# Nanobody variants against a bdelloid barrier-to-autointegration factor

The nanobody covered a largely helical face of barrier-to-autointegration factor from Bdelloidea, where a hydrophobic patch lay beside a polar helix end and the loop that followed it. All structures and effects described here came from a predictive model rather than experiment, and real binding may differ.

Target: MSSTTSQKFRDFTSEPLKDKQLNEVPGLGPKLASNLEQSGITKAYELLGIYLTLLKNKEYFELWIRDNAGANRHQAKQCADSIDAFCSQFL

Starting nanobody: QVQLQESGGGLEQAGDSLRLSCAASGLTSSNYHSGWFRQAPGKEREFVAYIAKYSGSTYYTNSVKGRFTISRDNAKNTVYLQMNSLKPEDTAVYYCARAPIVMPDLREEEYDYWGQGTQVTVSS

Predicted structure:
């Protein structure tokens, strides 16, 4: 699954984050979103907060999402790429 | 209603092995990261080991790498700490803990539930 050419990726990285839900983040389907919601994380901007706390280190964020949401390597990369691309566009 | 109970502590000699257990009730262990901390007399509580709830990745403080192994049995709702090649500096009260989310710095503030502790004493 290509993370950088999908409509979901383009939508996520081309507009303000606002109150987007977790399932709007590339790489986060219903199962992964549910895992994070059970842990108290419900919004995409909370993932941005985690990424910024990790000082925009994509590899640390990929590890974090695998450990805390149960993402596989591909899903973790999709999520990290989309968050990083959002940061490049707007931060 | 969540309770964590450590067991298996005791008095050992340097070079011996000991296995700690942490049984949980009132929570499903697979929904939490599991960690062990320890507090030596007169010192602050320090991180020892943790196992990630989804990936199963294990992390250890440097002083125990290669000697201690964290593991879990989700069917028994129990987490273990196998402590090999014990040293006098391992003497401490050992606590198990659970967290829904952790950051890479492994701070104890992220853990919501704690056991009451079990004493491990290692004589030279």

Residues are numbered sequentially along each chain, without an antibody numbering scheme. Initially, CDR1 and CDR2 gathered around target D67 and N68, while CDR3 lay against target S39, I41, I50, T53, L54 and W64. Every replacement was made in the binder and judged against the current lead, at first the starting design.

## 1. N31R, I101L and M103L

Together these replacements left predicted affinity about level, and none was kept. In CDR1, R31 only grazed target Q38, as the asparagine had. In CDR3, L101 retained isoleucine's contacts with target S39, I41 and W64 and added N68. L103 still reached target I50 but lost methionine's packing against T53, L54 and W64, so a gain and a loss may have offset each other.

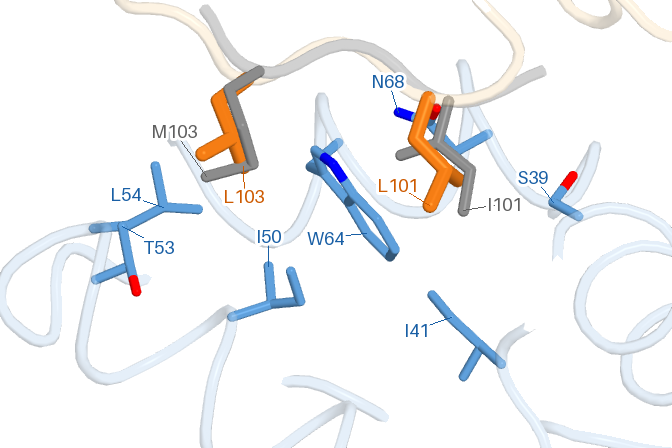
I101L and M103L beside target I41, I50 and W64, with old side chains gray, new ones orange and target residues blue. The close-ups each come from a single predicted structure, whose polar contacts are dashed; the text goes by what most predictions agree on, which may be fewer bonds.

## 2. K53A, Y54H and S55Y

Computed binding went down sharply with this CDR2 variant. The original lysine, tyrosine and serine had hydrogen bonded to target S39, N35 and D67, respectively. The model could not place the variant reliably, and no single replacement could be blamed.

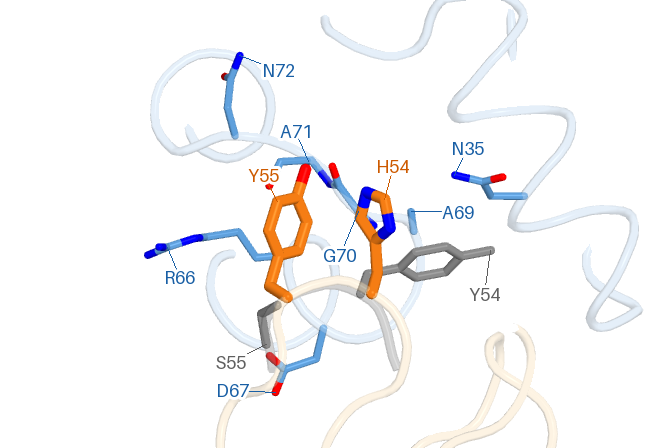
Y54H and S55Y, overlaid on the earlier pose, near target N35, D67 and G70.

## 3. Y50F, S55F and Y59H

The calculation strongly disfavored this combination. Binder S55 and Y59 had both hydrogen bonded to target D67, with binder Y50 at its fringe. Removing these hydroxyls may have deprived the carboxylate of partners, although no dependable pose emerged to confirm it.

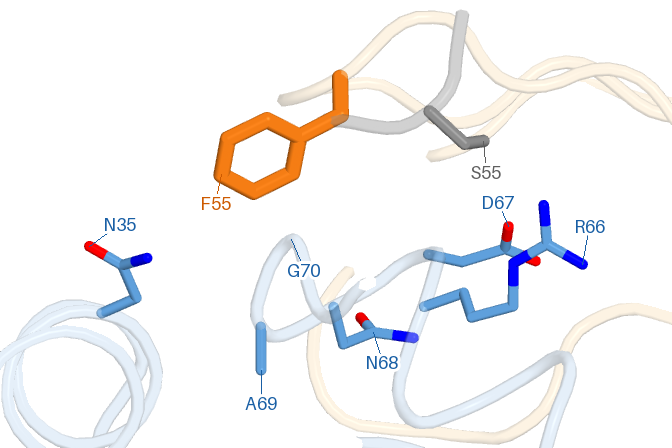
S55F near target R66, D67 and N68.

## 4. S55D and M103L

Predicted affinity fell steeply for this pair, and the binding mode became uncertain. M103L had been tolerated in variant 1, making S55D the likelier cause: it exchanged a hydrogen bond donor to target D67 for a potentially repulsive negative charge.

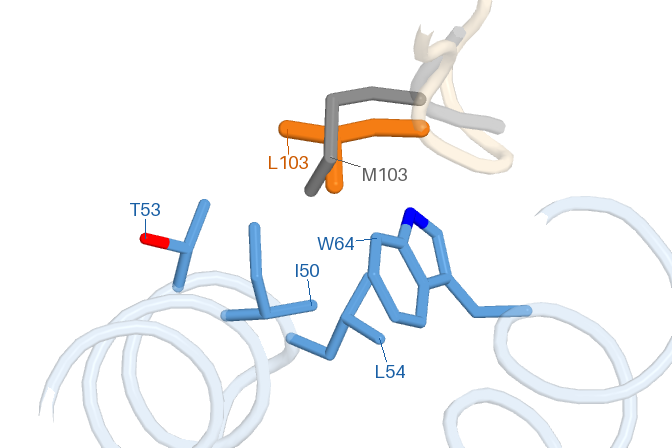
M103L beside target I50, T53, L54 and W64.

## 5. H33N and A52N

These replacements brought a large decrease in predicted affinity. H33 in CDR1 had hydrogen bonded to target N68 and, like A52 in CDR2, rested against target D67. Asparagine may have crowded the space that alanine occupied, but without a trustworthy pose the effects could not be separated.

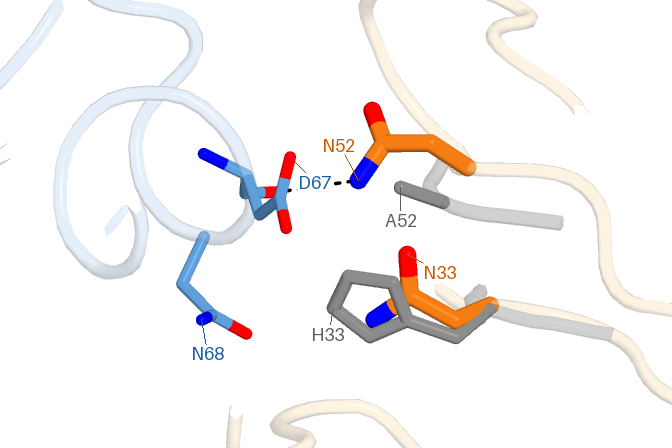
H33N and A52N next to target D67 and N68.

## 6. Y54F

Computed binding hardly moved with Y54F, which was not adopted. Phenylalanine lost the hydrogen bond to target N35 but preserved the packing against N35 and D67 through G70. The ring therefore appeared to matter more than its hydroxyl.

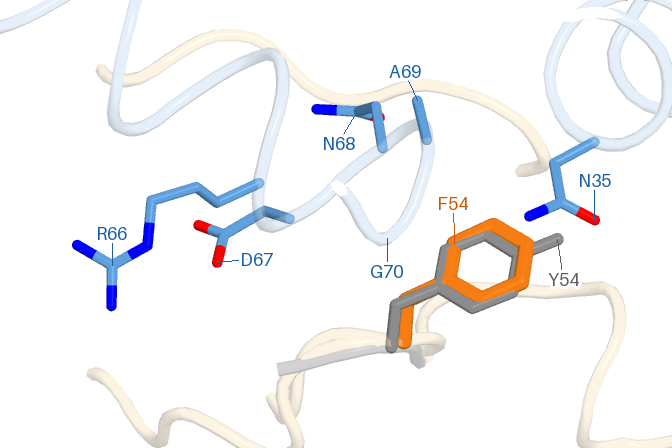
Y54F against target N35 and D67 through G70.

## 7. A52V, Y54R and S57T

This CDR2 variant was heavily disfavored by the calculation and had no reliable placement. It removed the well-packed ring at binder position 54 and put branched side chains at positions 52 and 57, both near target D67. Lost packing or crowding could have been responsible.

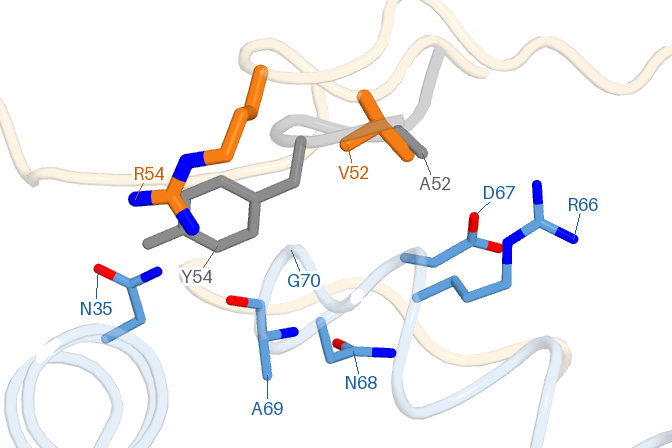
A52V and Y54R, overlaid on the earlier pose, near target N35, D67 and N68.

## 8. S29L and V102G

Predicted affinity was essentially unchanged by this pair, and the current lead stood. Neither serine nor leucine at CDR1 position 29 made lasting contact. In CDR3, glycine kept valine's hydrogen bonds to target W64 and N68, which came from the binder's backbone and needed no side chain.

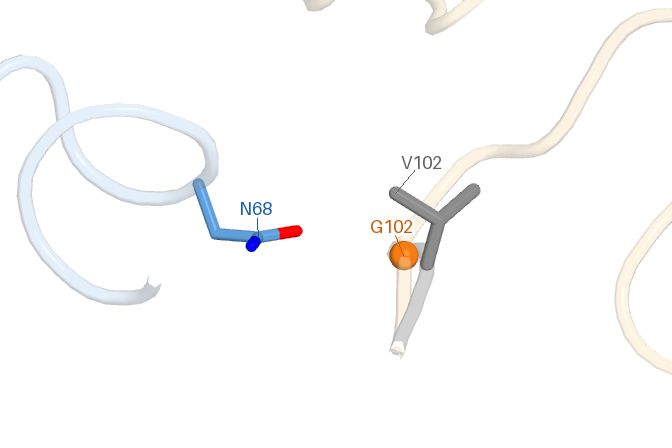
V102G beside target N68.

## 9. H33Y

With H33Y alone, computed binding went down and the pose became uncertain. Histidine had fitted against target D67 and N68, hydrogen bonding to the latter. The longer tyrosine probably could not reproduce that geometry.

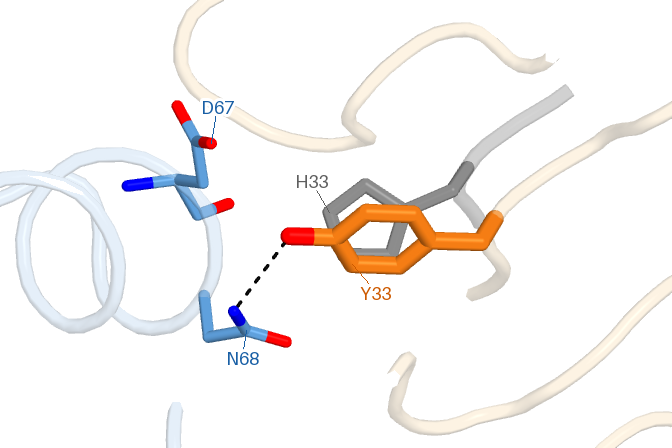
H33Y next to target D67 and N68.

## 10. Y54R

Predicted affinity decreased when Y54R was tested by itself, and no convincing complex was found. Unlike phenylalanine, the flexible, charged arginine was presumably a poor substitute for a ring lying across target N35, A69 and G70.

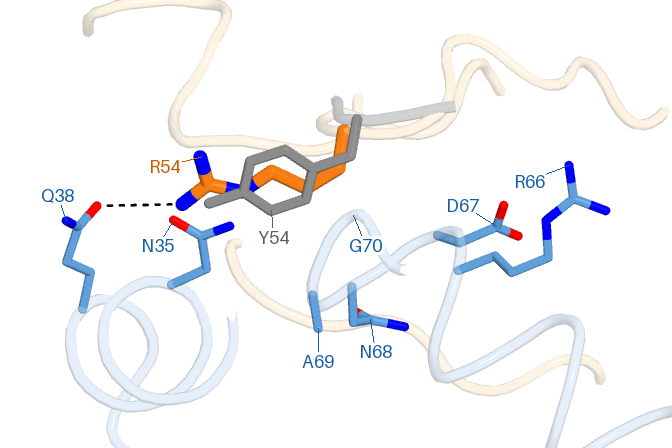
Y54R near target N35, Q38 and R66 through G70.

## 11. N31R, A52R and Y59F

A large fall in predicted affinity accompanied these replacements, with no credible pose. N31R had been tolerated in variant 1, so suspicion fell on the changes around target D67. A52R put a long side chain where a methyl group had packed, and Y59F removed a hydrogen bond donor.

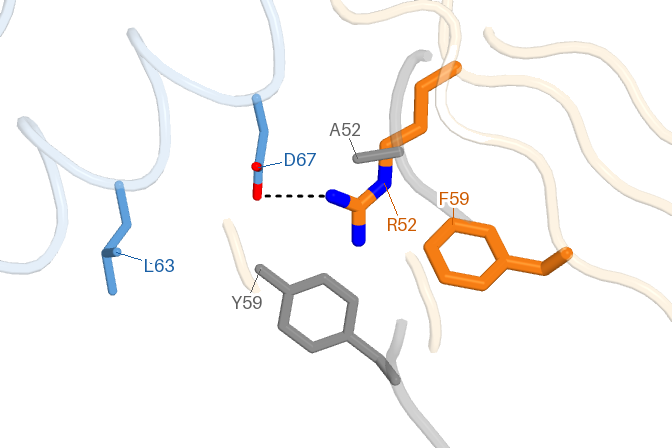
A52R and Y59F near target L63 and D67.

## 12. H33N, S57R and P100L

Predicted affinity rose with this combination, which became the current lead. Binder S57 had scarcely reached target D67, whereas arginine formed a salt bridge with it and packed against target L63. N33 kept the hydrogen bond to target N68 without histidine's packing. In CDR3, L100 lost proline's packing and backbone hydrogen bond with target S39, only brushing S39 and N68. The salt bridge was the most plausible gain, though it was not tested alone.

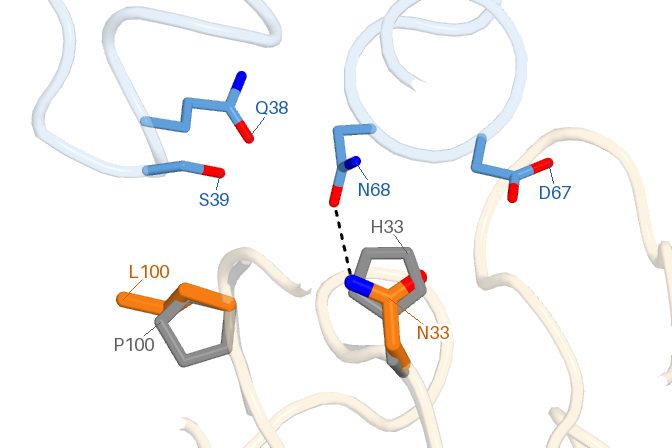
H33N and P100L among target Q38, S39, D67 and N68.

## 13. N33S, Y54D and R57Y

Computed binding went far down for this variant, which the model could not position with confidence. It shortened the binder's partner for target N68, removed the salt bridge to target D67 and replaced the ring at position 54 with a negative charge near that aspartate. Any of these could have contributed.

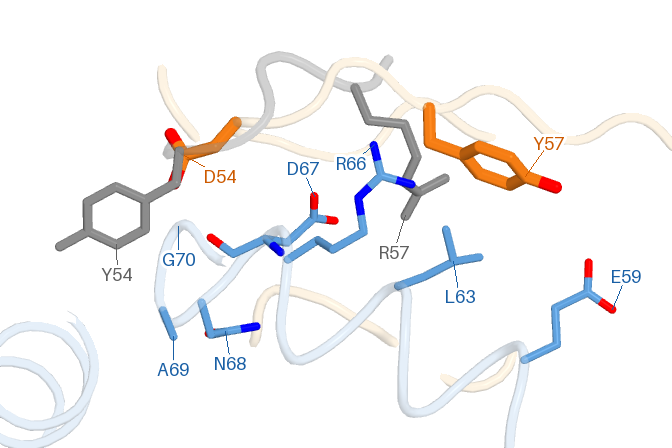
Y54D and R57Y near target L63, D67 and N68.

## 14. Y54N

The calculation disfavored Y54N. Asparagine hydrogen bonded to the backbone of target N68 and still touched A69 and G70, but lost tyrosine's bond to N35 and its packing against N35, D67 and N68. A new polar contact apparently could not replace the broad ring.

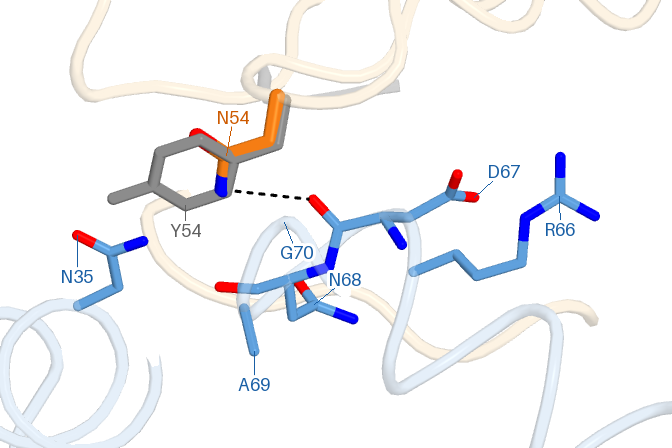
Y54N beside target N35, N68, A69 and G70.

## 15. I101L

On its own, I101L increased predicted affinity and was carried forward. Both isomers packed against target S39, I41, W64 and N68, so the contacts did not explain the gain. Leucine's more distant branch point may simply have fitted better.

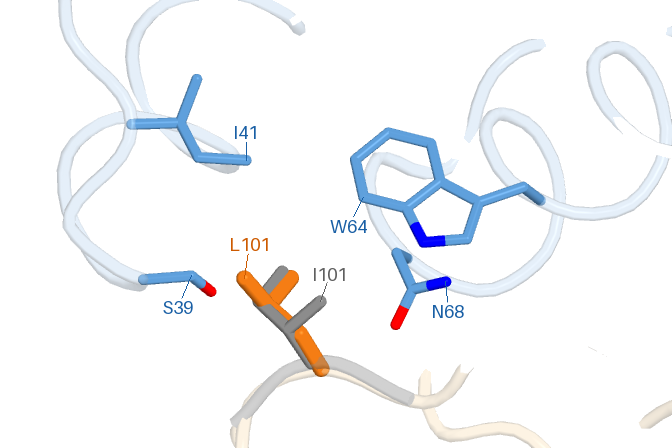
I101L against target S39, I41, W64 and N68.

## 16. N31R and S55Y

Computed binding went up with this pair, and both replacements entered the current lead. Y55 gave up serine's bond to target D67 and reached the adjoining loop, packing on G70, A71 and N72 and hydrogen bonding to the backbone of G70 and N72. R31 made no stable contact, suggesting that tyrosine drove the gain.

Elsewhere, binder S30 gained a hydrogen bond to the backbone of target Q38, binder V102 recovered its backbone bond to target W64, and binder Y54 stopped packing on target D67. S55Y had also appeared in the disfavored variant 2, but there K53 and Y54 were replaced and R57 was absent.

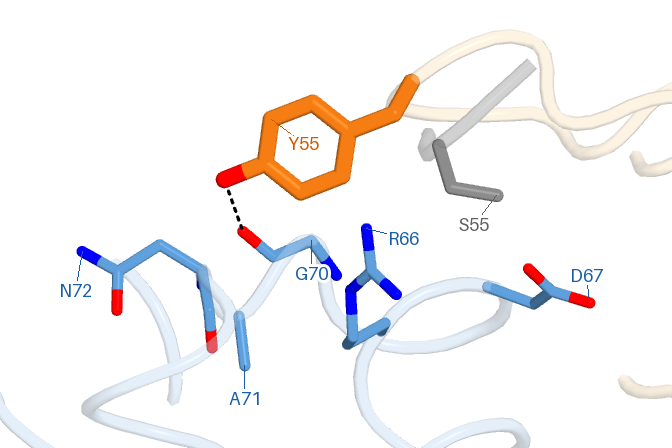
S55Y near target D67, G70, A71 and N72.

## 17. Y54L

Predicted affinity fell with Y54L. Leucine retained contact with target N35, A69 and G70 but not N68. Binder S30 also lost its bond to target Q38, while binder P104 picked up packing on target Y60. Hydrophobicity without a flat ring seemed insufficient here.

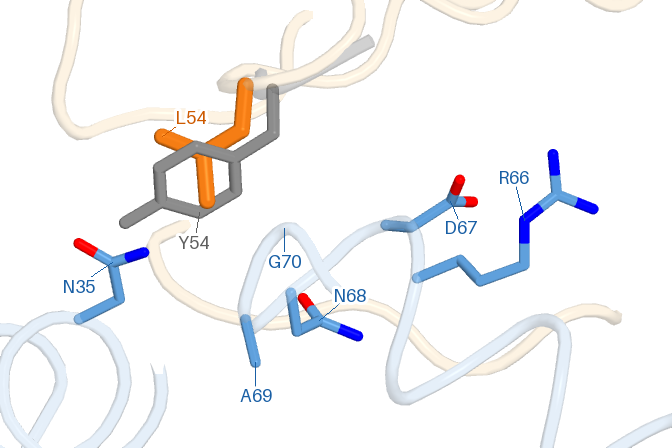
Y54L beside target N35, N68, A69 and G70.

## 18. Y55S and M103F

This pair decreased predicted affinity and was dropped. S55 restored the hydrogen bond to target D67 but surrendered the contacts with target G70 through N72, while binder Y54 gained a backbone bond to D67. F103 kept methionine's packing on target I50, T53 and L54 and added W64. Losing the loop contacts was the likelier cause, although phenylalanine's effect was not isolated.

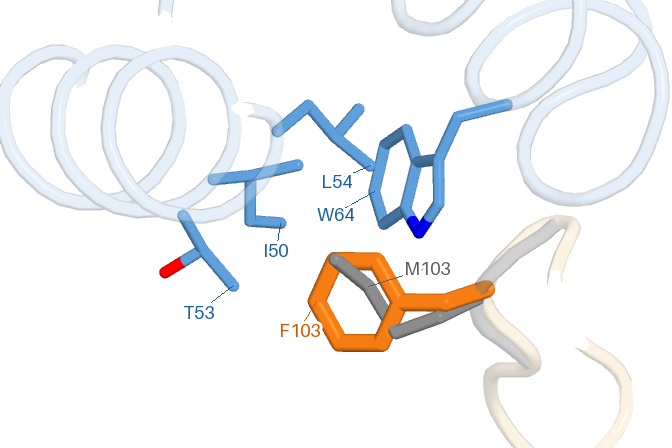
M103F against target I50, T53, L54 and W64.

## The final design and the target's preferences

Variant 16 was the best overall, carrying N31R, H33N, S55Y, S57R, P100L and I101L. Its modelled interface was confident, and its predicted affinity was far above that of the starting design.

Final nanobody: QVQLQESGGGLEQAGDSLRLSCAASGLTSSRYNSGWFRQAPGKEREFVAYIAKYYGRTYYTNSVKGRFTISRDNAKNTVYLQMNSLKPEDTAVYYCARALLVMPDLREEEYDYWGQGTQVTVSS

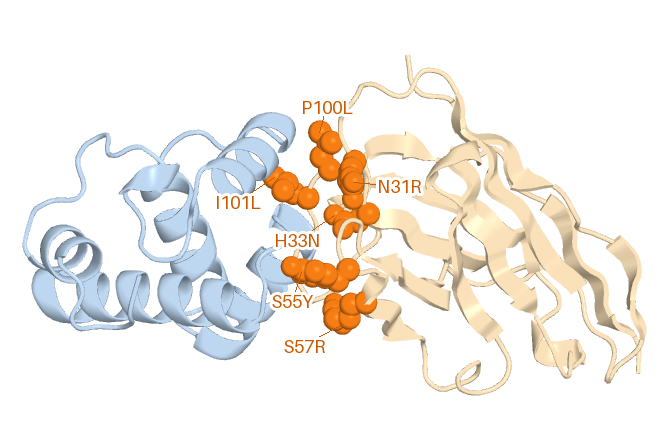
The final complex, with the target pale blue, the binder pale orange and side chains that differ from the start as orange spheres.

The predictions favored surrounding target D67 and N68 with complementary partners. In the binder, R57 supplied a salt bridge and Y50 a hydrogen bond to D67, with the small A52 packed alongside. Binder N33 and the backbone of V102 bonded to target N68, and binder K53 to target S39. An aromatic ring was preferred at binder position 54, across target N35 and N68 through G70, with tyrosine at 55 extending to target N72 in the R57 background.

On the hydrophobic patch, the calculation favored binder L101 against target I41 and W64, and retained binder M103 and P104 against target L54, with the methionine also covering I50 and T53. It argued against tyrosine at binder position 33 and arginine, asparagine or leucine at 54. Larger residues at 52 and acidic residues near target D67 also looked worth avoiding, though that evidence came only from combined replacements.